User: The site on FagA, a Cellvibrio protein, includes a phenylalanine at the very end of the chain. What meets it?

Model: Leucines and a glutamate from a minibinder's first helix. The structures and outcomes here all come from computation, not measurement.

User: The target sequence is: MQPQTNPVSHAELVHIRRKIRWGEEPDNSLLISRWLAQENQDLESTREELRQRYKTQFTLLMETIVDELVPAHWRCLCLDNIHRPLQSLKQISDSSQSEGQIRQLTRELAIQSYYVRHSLRF

The starting binder, our first baseline, is: MRRKTRRERREEERLLRELEEATDRLWDALAAYARSDDGSDELDRALTAAMILRFSARGRYDAFLARL

The predicted pose of the binder on its target:
Amino acid sequence: MQPQTNPVSHAELVHIRRKIRWGEEPDNSLLISRWLAQENQDLESTREELRQRYKTQFTLLMETIVDELVPAHWRCLCLDNIHRPLQSLKQISDSSQSEGQIRQLTRELAIQSYYVRHSLRF
Amino acid sequence: MRRKTRRERREEERLLRELEEATDRLWDALAAYARSDDGSDELDRALTAAMILRFSARGRYDAFLARL
């Protein structure tokens, strides 16, 4: 029996990441959820590959949140969703070192979002 | 754009208050986390809940405005 044969292509993922990073569809409130679902379809990743994937997801959202050239409404949606890659990291955490790294990312989020908060819409 | 009814004005004000309250909670949770040395499970849960609440409140407000 063959595995599921309809994965999202690499080119589609690159396209979706660009839309997220630059807020090209700022009213598409489900785009981030669709992106994360598509990113996480791979069943063969090692735990370390998953860590890198989730950290990359966090970084993409963080870079978007702090970029004042991106529409403020979209930056707010990114802020509302950035807990999701953090939760994924928590689910696979297996050491005090990985837990410390998660706390550091969360602290970076809190500090960086505060720095730009006056430019975000409520 | 047509004029809003009194009922529509009241609903918009309610949704805006809910969004403003969720926003205040989010910033309070972020500030609390930034002040902590290590964070805690309670701070994590509060921050996560605030983000979800704000996402929901924004969705309701934006959907209402789209219907006017």

Edits are always to the binder, and the residues they touch are the target's. In helix 1, R35 has no steady contact; in helix 2, L47 grazes target T106. Is binding enhanced by R35T+L47F?

Model: No, predicted binding is diminished. F47 packs against L86, T106 and L109, and T35 stays free. New salt bridges reach target R103, but binder D44 loses K90 and L16 loses F122. The larger ring may shift how the binder sits.

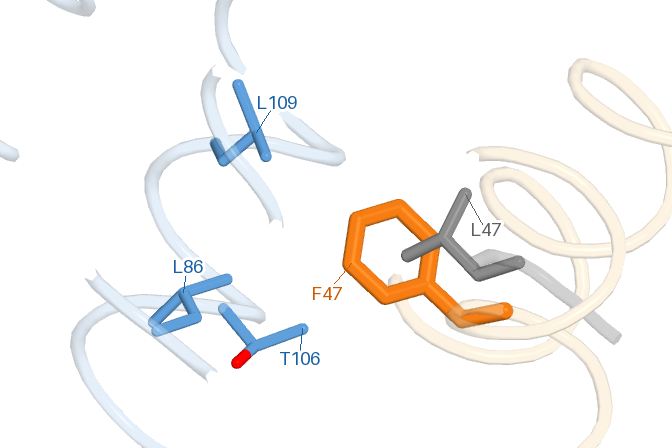
L47F beside target L86, T106 and L109, with the old side chain gray, the new one orange and target residues blue. Here and below, any dashes link polar atoms that lie close in one sampled model; the text follows the consensus of the predictions, so the two can differ.

User: A34 packs on target A110 and makes a backbone hydrogen bond to R107, while D44 pairs with K90. How does A34E+D44N+L47Q change affinity?

Model: It probably lowers it sharply, and no reliable complex is predicted. Crowding at 34, a lost charge at 44 and a polar group at 47 could each contribute.

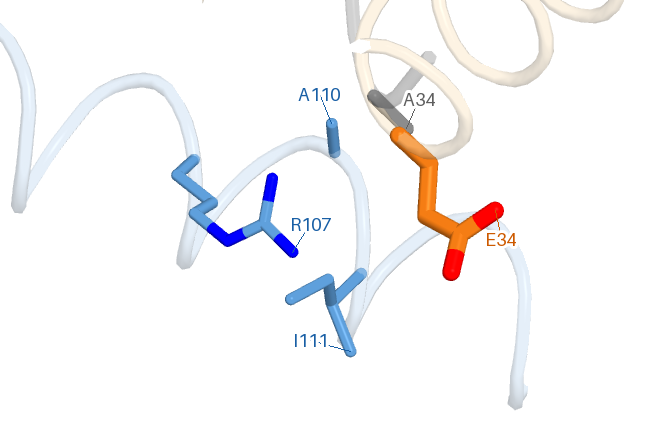
A34E with target R107, A110 and I111.

User: L26 rests on target L79, and loop residue D38 brushes R103. In what direction, if any, would L26P+D38L move binding?

Model: Steeply downward in the prediction, with no trustworthy pose. Proline may disrupt helix 1, though leucine also removes a charge near an arginine.

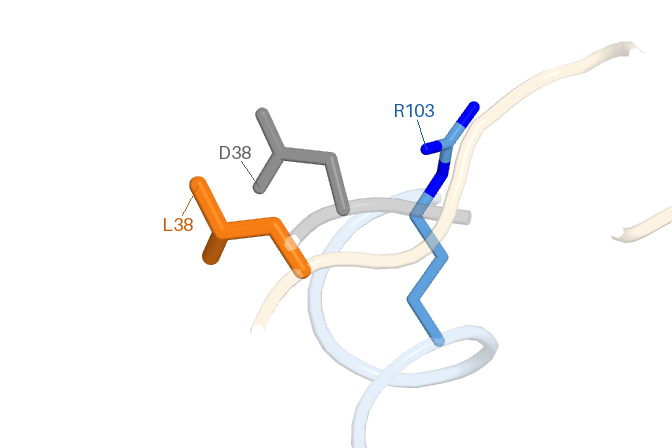
D38L near target R103.

User: W27 lies against target L79, S113, R117 and L120, and L30 touches A110. Is binding enhanced by W27F+L30F?

Model: Yes, it is predicted to be enhanced, and this design becomes the baseline. F27 gives up L79, while F30 spans L79, L109, A110 and S113. Binder T23 now reaches R121, and R54 hydrogen-bonds to the L120 backbone. Moving bulk one turn along the helix may fill this largely nonpolar surface more evenly.

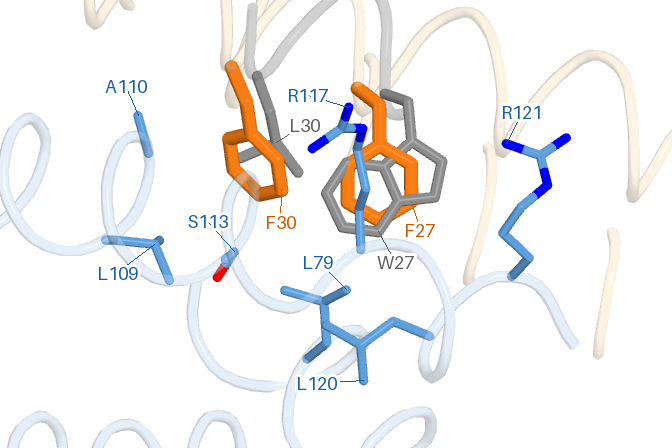
W27F+L30F among target L79, L109, A110, S113, R117, L120 and R121.

User: With F30 covering that patch and I52 on target H83, how does F30L+I52S change affinity?

Model: It probably lowers it. L30 retains only A110, S52 leaves H83, and binder T48 loses its hydrogen bond to K90. Both edits shrink nonpolar side chains, so reduced packing is a likely cause.

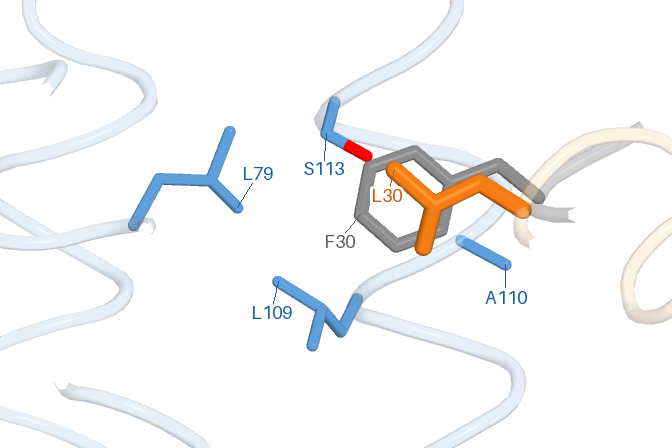
F30L with target L79, L109, A110 and S113.

User: L16 and L19 meet the target's terminal F122, and Y33 lies on T106 and R107. Which way, if any, would L16A+L19V+Y33L move binding?

Model: Far downward, by prediction. A16 and V19 still touch F122, while L33 packs on T106 and A110 but leaves R107. Smaller side chains presumably bury less surface, and leucine has no flat face to lay against arginine.

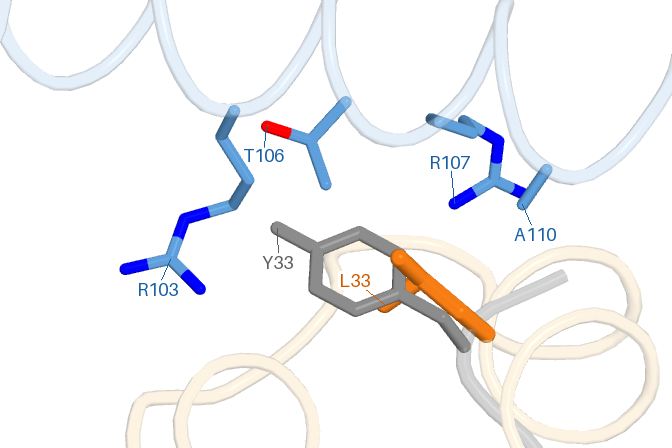
Y33L with target R103, T106, R107 and A110.

User: T23 packs on target R121, and F30 on the patch around A110. Is binding enhanced by T23Y+F30W?

Model: No, the predictions have it greatly diminished, with no dependable binding arrangement. Both edits add bulk at existing contacts, and either could hold helix 1 off the target.

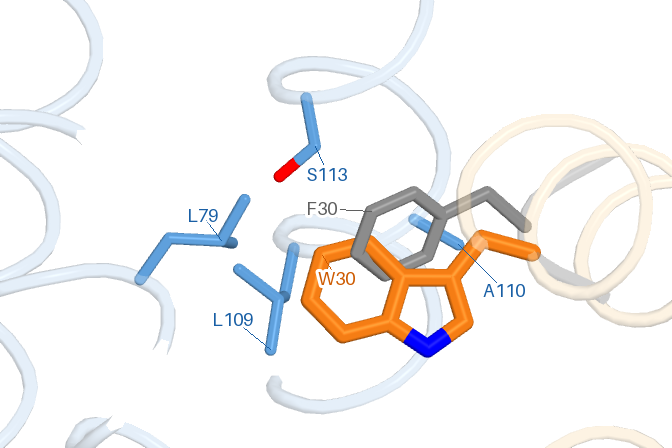
F30W with target L79, L109, A110 and S113.

User: Y33 covers target T106 and R107, and M51 in helix 2 touches H83 and L109. How does Y33K+M51N change affinity?

Model: It probably lowers it a great deal; no convincing complex emerges. Lysine would bring positive charge near R107, and asparagine would replace methionine's nonpolar packing with a short polar group.

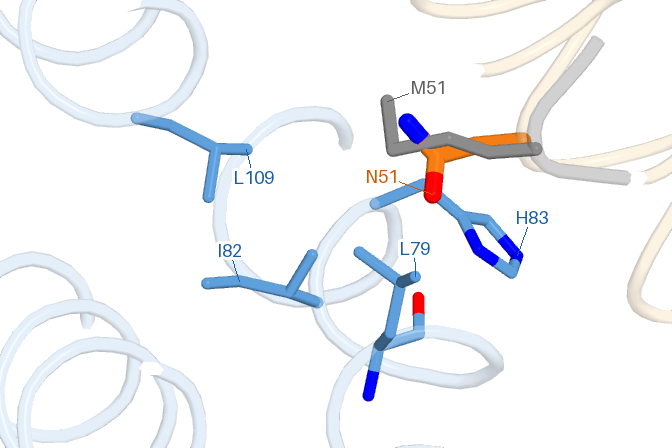
M51N with target L79, I82, H83 and L109.

User: D24 forms a salt bridge with target R121, and A34 bonds to R107 through its backbone. Where would D24Y+A34Q move binding?

Model: Downward, in the model. Y24 has no steady partner. Q34 keeps the R107 bond, adds one to the A110 backbone and packs on A110 and I111, but binder T23 leaves R121 and A31 leaves Y114. The lost charge pair, or displacement by glutamine, may outweigh the gains.

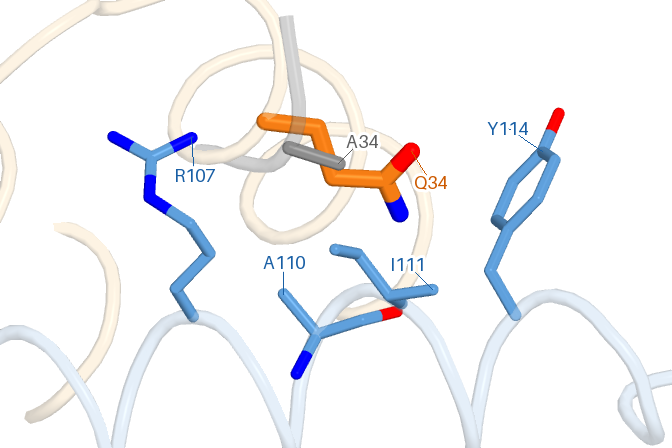
A34Q with target R107, A110, I111 and Y114.

User: L26 touches target L79, and F55 lies on D80. Is binding enhanced by L26V+F55N?

Model: No, predicted binding is strongly diminished. V26 falls short of L79, while N55 still touches D80. Binder T23 shifts from R121 to F122, and R54 loses its bond to L120. Shorter side chains on both helices may leave the interface underfilled.

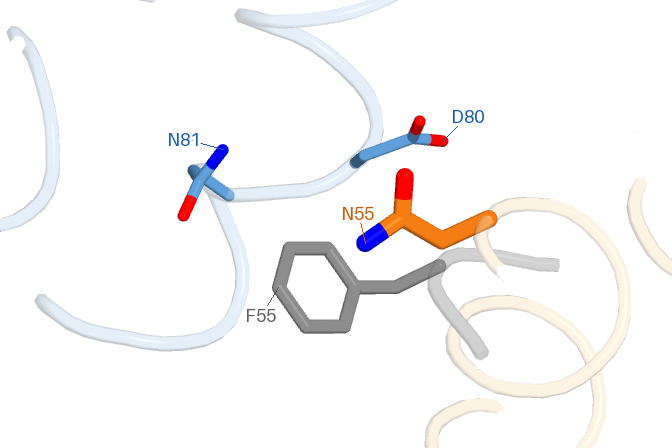
F55N beside target D80 and N81.

User: D24 pairs with target R121, and F27 packs on S113, R117 and L120. How does D24E+F27L change affinity?

Model: It probably lowers it. E24 keeps the charge but loses the salt bridge, and L27 holds only R117. The binder's contacts from L16 to F122 and D44 to K90 also go. Reach seems to matter at 24 and ring area at 27, though neither edit is isolated.

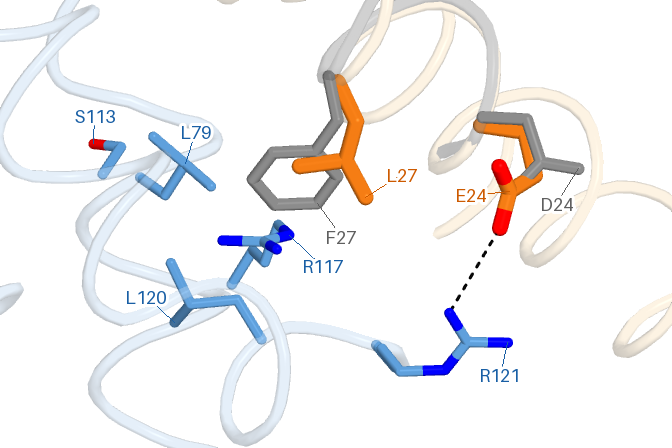
F27L+D24E with target L79, S113, R117, L120 and R121.

User: F30 spans target L79, L109, A110 and S113, A31 touches Y114, and D44 pairs with K90. In what direction would F30M+A31T+D44N move binding?

Model: The predicted direction is downward. M30 keeps A110 and S113, T31 only grazes Y114, and neutral N44 cannot form the salt bridge. Contacts thin at all three positions, so no single edit can be blamed.

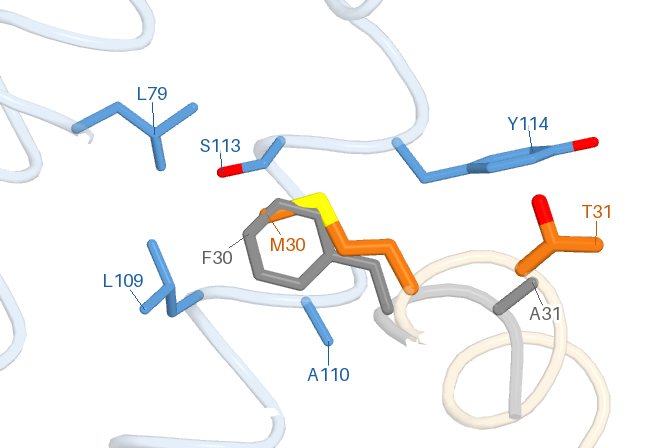
F30M+A31T with target L79, L109, A110, S113 and Y114.

User: T23 packs on target R121, while E20 and L43 have no steady contact in this baseline. Is binding enhanced by E20G+T23S+L43A?

Model: Yes, computed binding is enhanced, making this the baseline. S23 packs on R121 and hydrogen-bonds to its backbone, G20 brushes R121 and F122, and A43 stays free. Binder F27 also gains L79. Smaller side chains may let helix 1 settle closer to the target's tail.

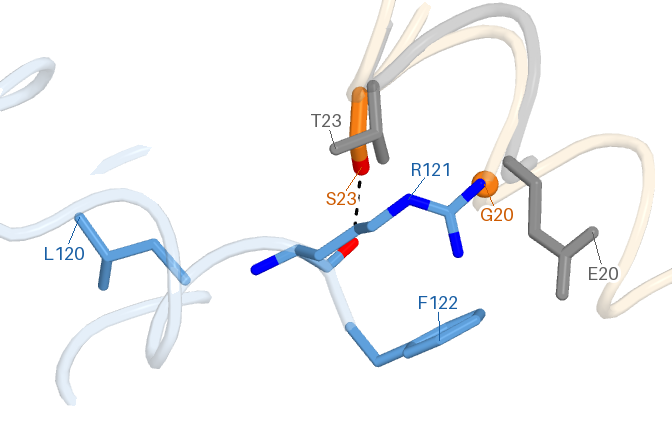
T23S+E20G beside target L120, R121 and F122.

User: Y33 now packs on target T106, R107 and A110. R58 touches L77, pairs with D80 and bonds to the F122 backbone. How does Y33E+R58E change affinity?

Model: It probably lowers it severely, and no pose is predicted with confidence. Glutamate at 58 would likely repel D80 and the target's terminal carboxylate, while position 33 loses its ring.

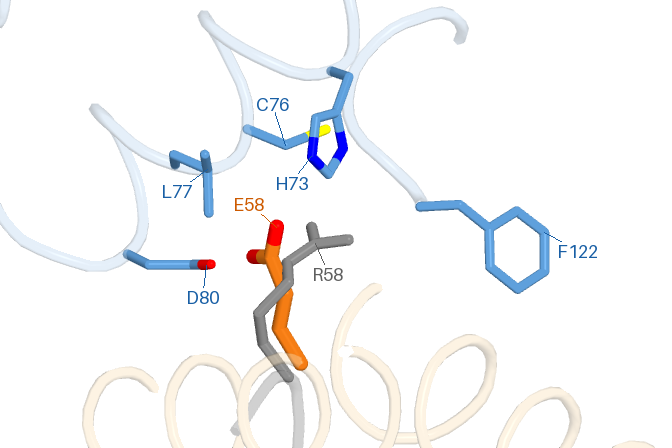
R58E, laid onto the earlier design's pose, with target H73, C76, L77, D80 and F122.

User: L19 packs on target F122, and Y33 and A34 both meet R107. Which way would L19D+Y33F+A34I move binding?

Model: Downward, the model suggests. D19 scarcely reaches F122, F33 trades A110 for R103, and I34 keeps the backbone bond while packing on A110 and I111. Binder S23 loses R121, and R58 loses its bond to F122. A charge beside F122's ring may loosen that end, though the other edits could contribute.

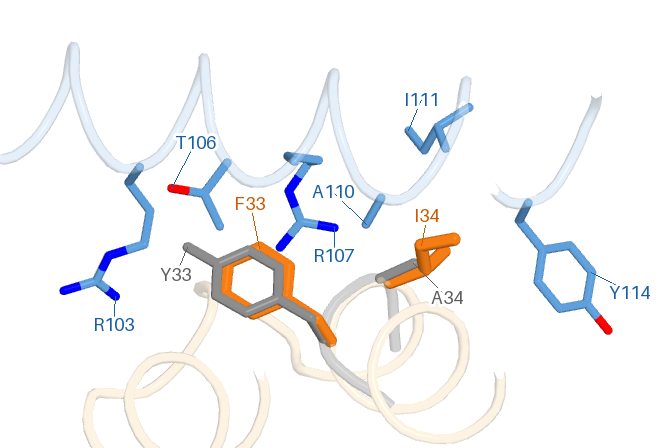
Y33F+A34I with target R103, T106, R107, A110, I111 and Y114.

User: F30 still covers target L79, L109, A110 and S113, and A49 has no steady contact. Is binding enhanced by F30M+A49V?

Model: Yes, it is expected to be enhanced, and this becomes the baseline. M30 trades L109 for Y114, binder F27 swaps L79 for R121, and V49 stays off the target. Flexible methionine may fit well here. The earlier design with M30 had different neighbours and carried A31T+D44N, so context seems to matter, and V49 may share the credit.

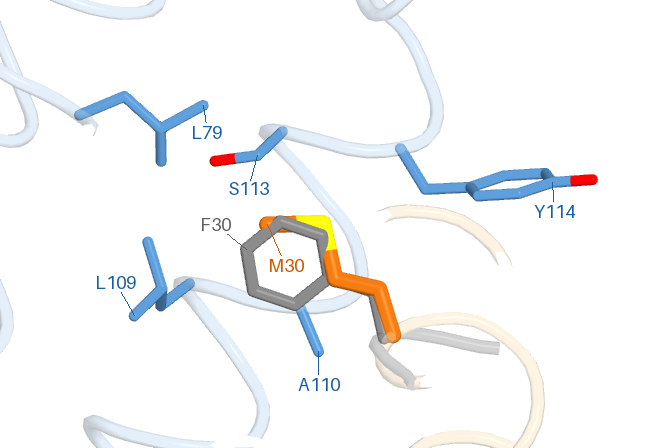
F30M with target L79, L109, A110, S113 and Y114.

User: S23 bonds to the backbone of target R121, and F55 packs on D80, N81 and H83. How does S23T+F55W change affinity?

Model: It probably lowers it. T23 touches R121 without the hydrogen bond, W55 loses N81, and binder L16 leaves F122. Either larger side chain may disturb a close fit.

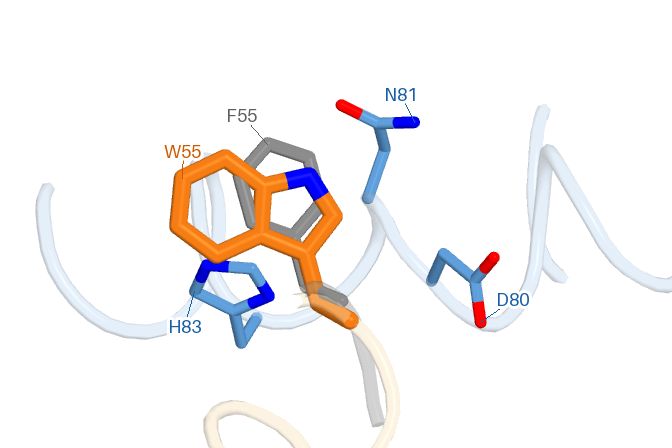
F55W with target D80, N81 and H83.

User: Neither loop residue D37 nor helix 2's A46 has a steady contact. In what direction, if any, would D37E+A46V move binding?

Model: No direction; predicted binding stays about put, and so does the baseline. Binder S36 gains a backbone bond to R107, but E37 and V46 remain off the target, which may explain the tolerance.

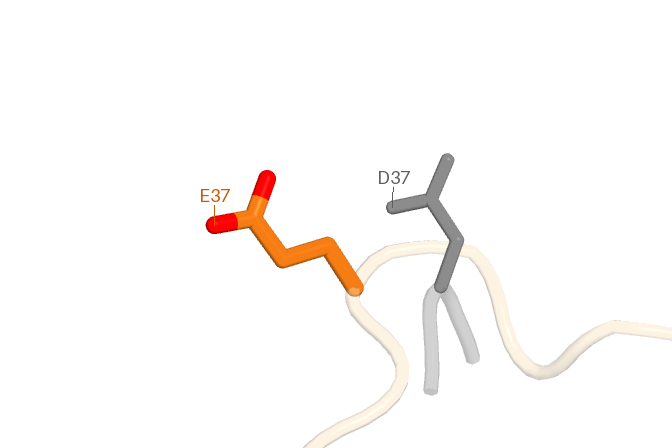
D37E, with no target residue close enough to draw.

User: Which design is best overall?

Model: The one carrying E20G+T23S+W27F+L30M+L43A+A49V relative to the start. It is predicted to bind far better, with a confidently modelled interface.

Its sequence is: MRRKTRRERREEERLLRELGEASDRLFDAMAAYARSDDGSDEADRALTVAMILRFSARGRYDAFLARL

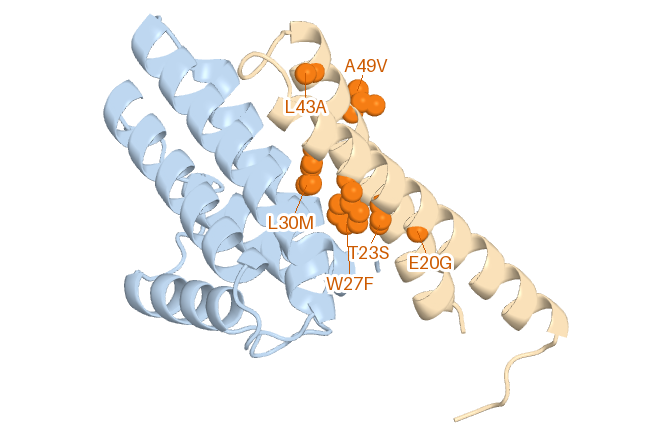
The final complex, with the target pale blue, the binder pale orange and side chains that differ from the start as orange spheres.

User: What does this target want from a binder?

Model: The predictions favor a mostly nonpolar helix 1 face with closely matched sizes, although grouped edits make each preference an inference. Binder L16 and L19 cover target F122, while small S23, near G20, bonds to the R121 backbone and D24 pairs with its side chain. L26 meets L79, F27 lies across Y114, R117, L120 and R121, and methionine or phenylalanine at 30 fills the patch around L79, A110 and S113. Tyrosine at 33 covers T106 and R107, with alanines nearby at 31 and 34.

On helix 2, they favor M51, I52 and F55 around target H83, acidic D44 facing K90, and arginines at 54 and 58 facing D80. They disfavor proline in helix 1, extra bulk at 23 and 34, tryptophan at 30 or 55, negative charge beside D80 or F122, and short or polar replacements for the main packing residues.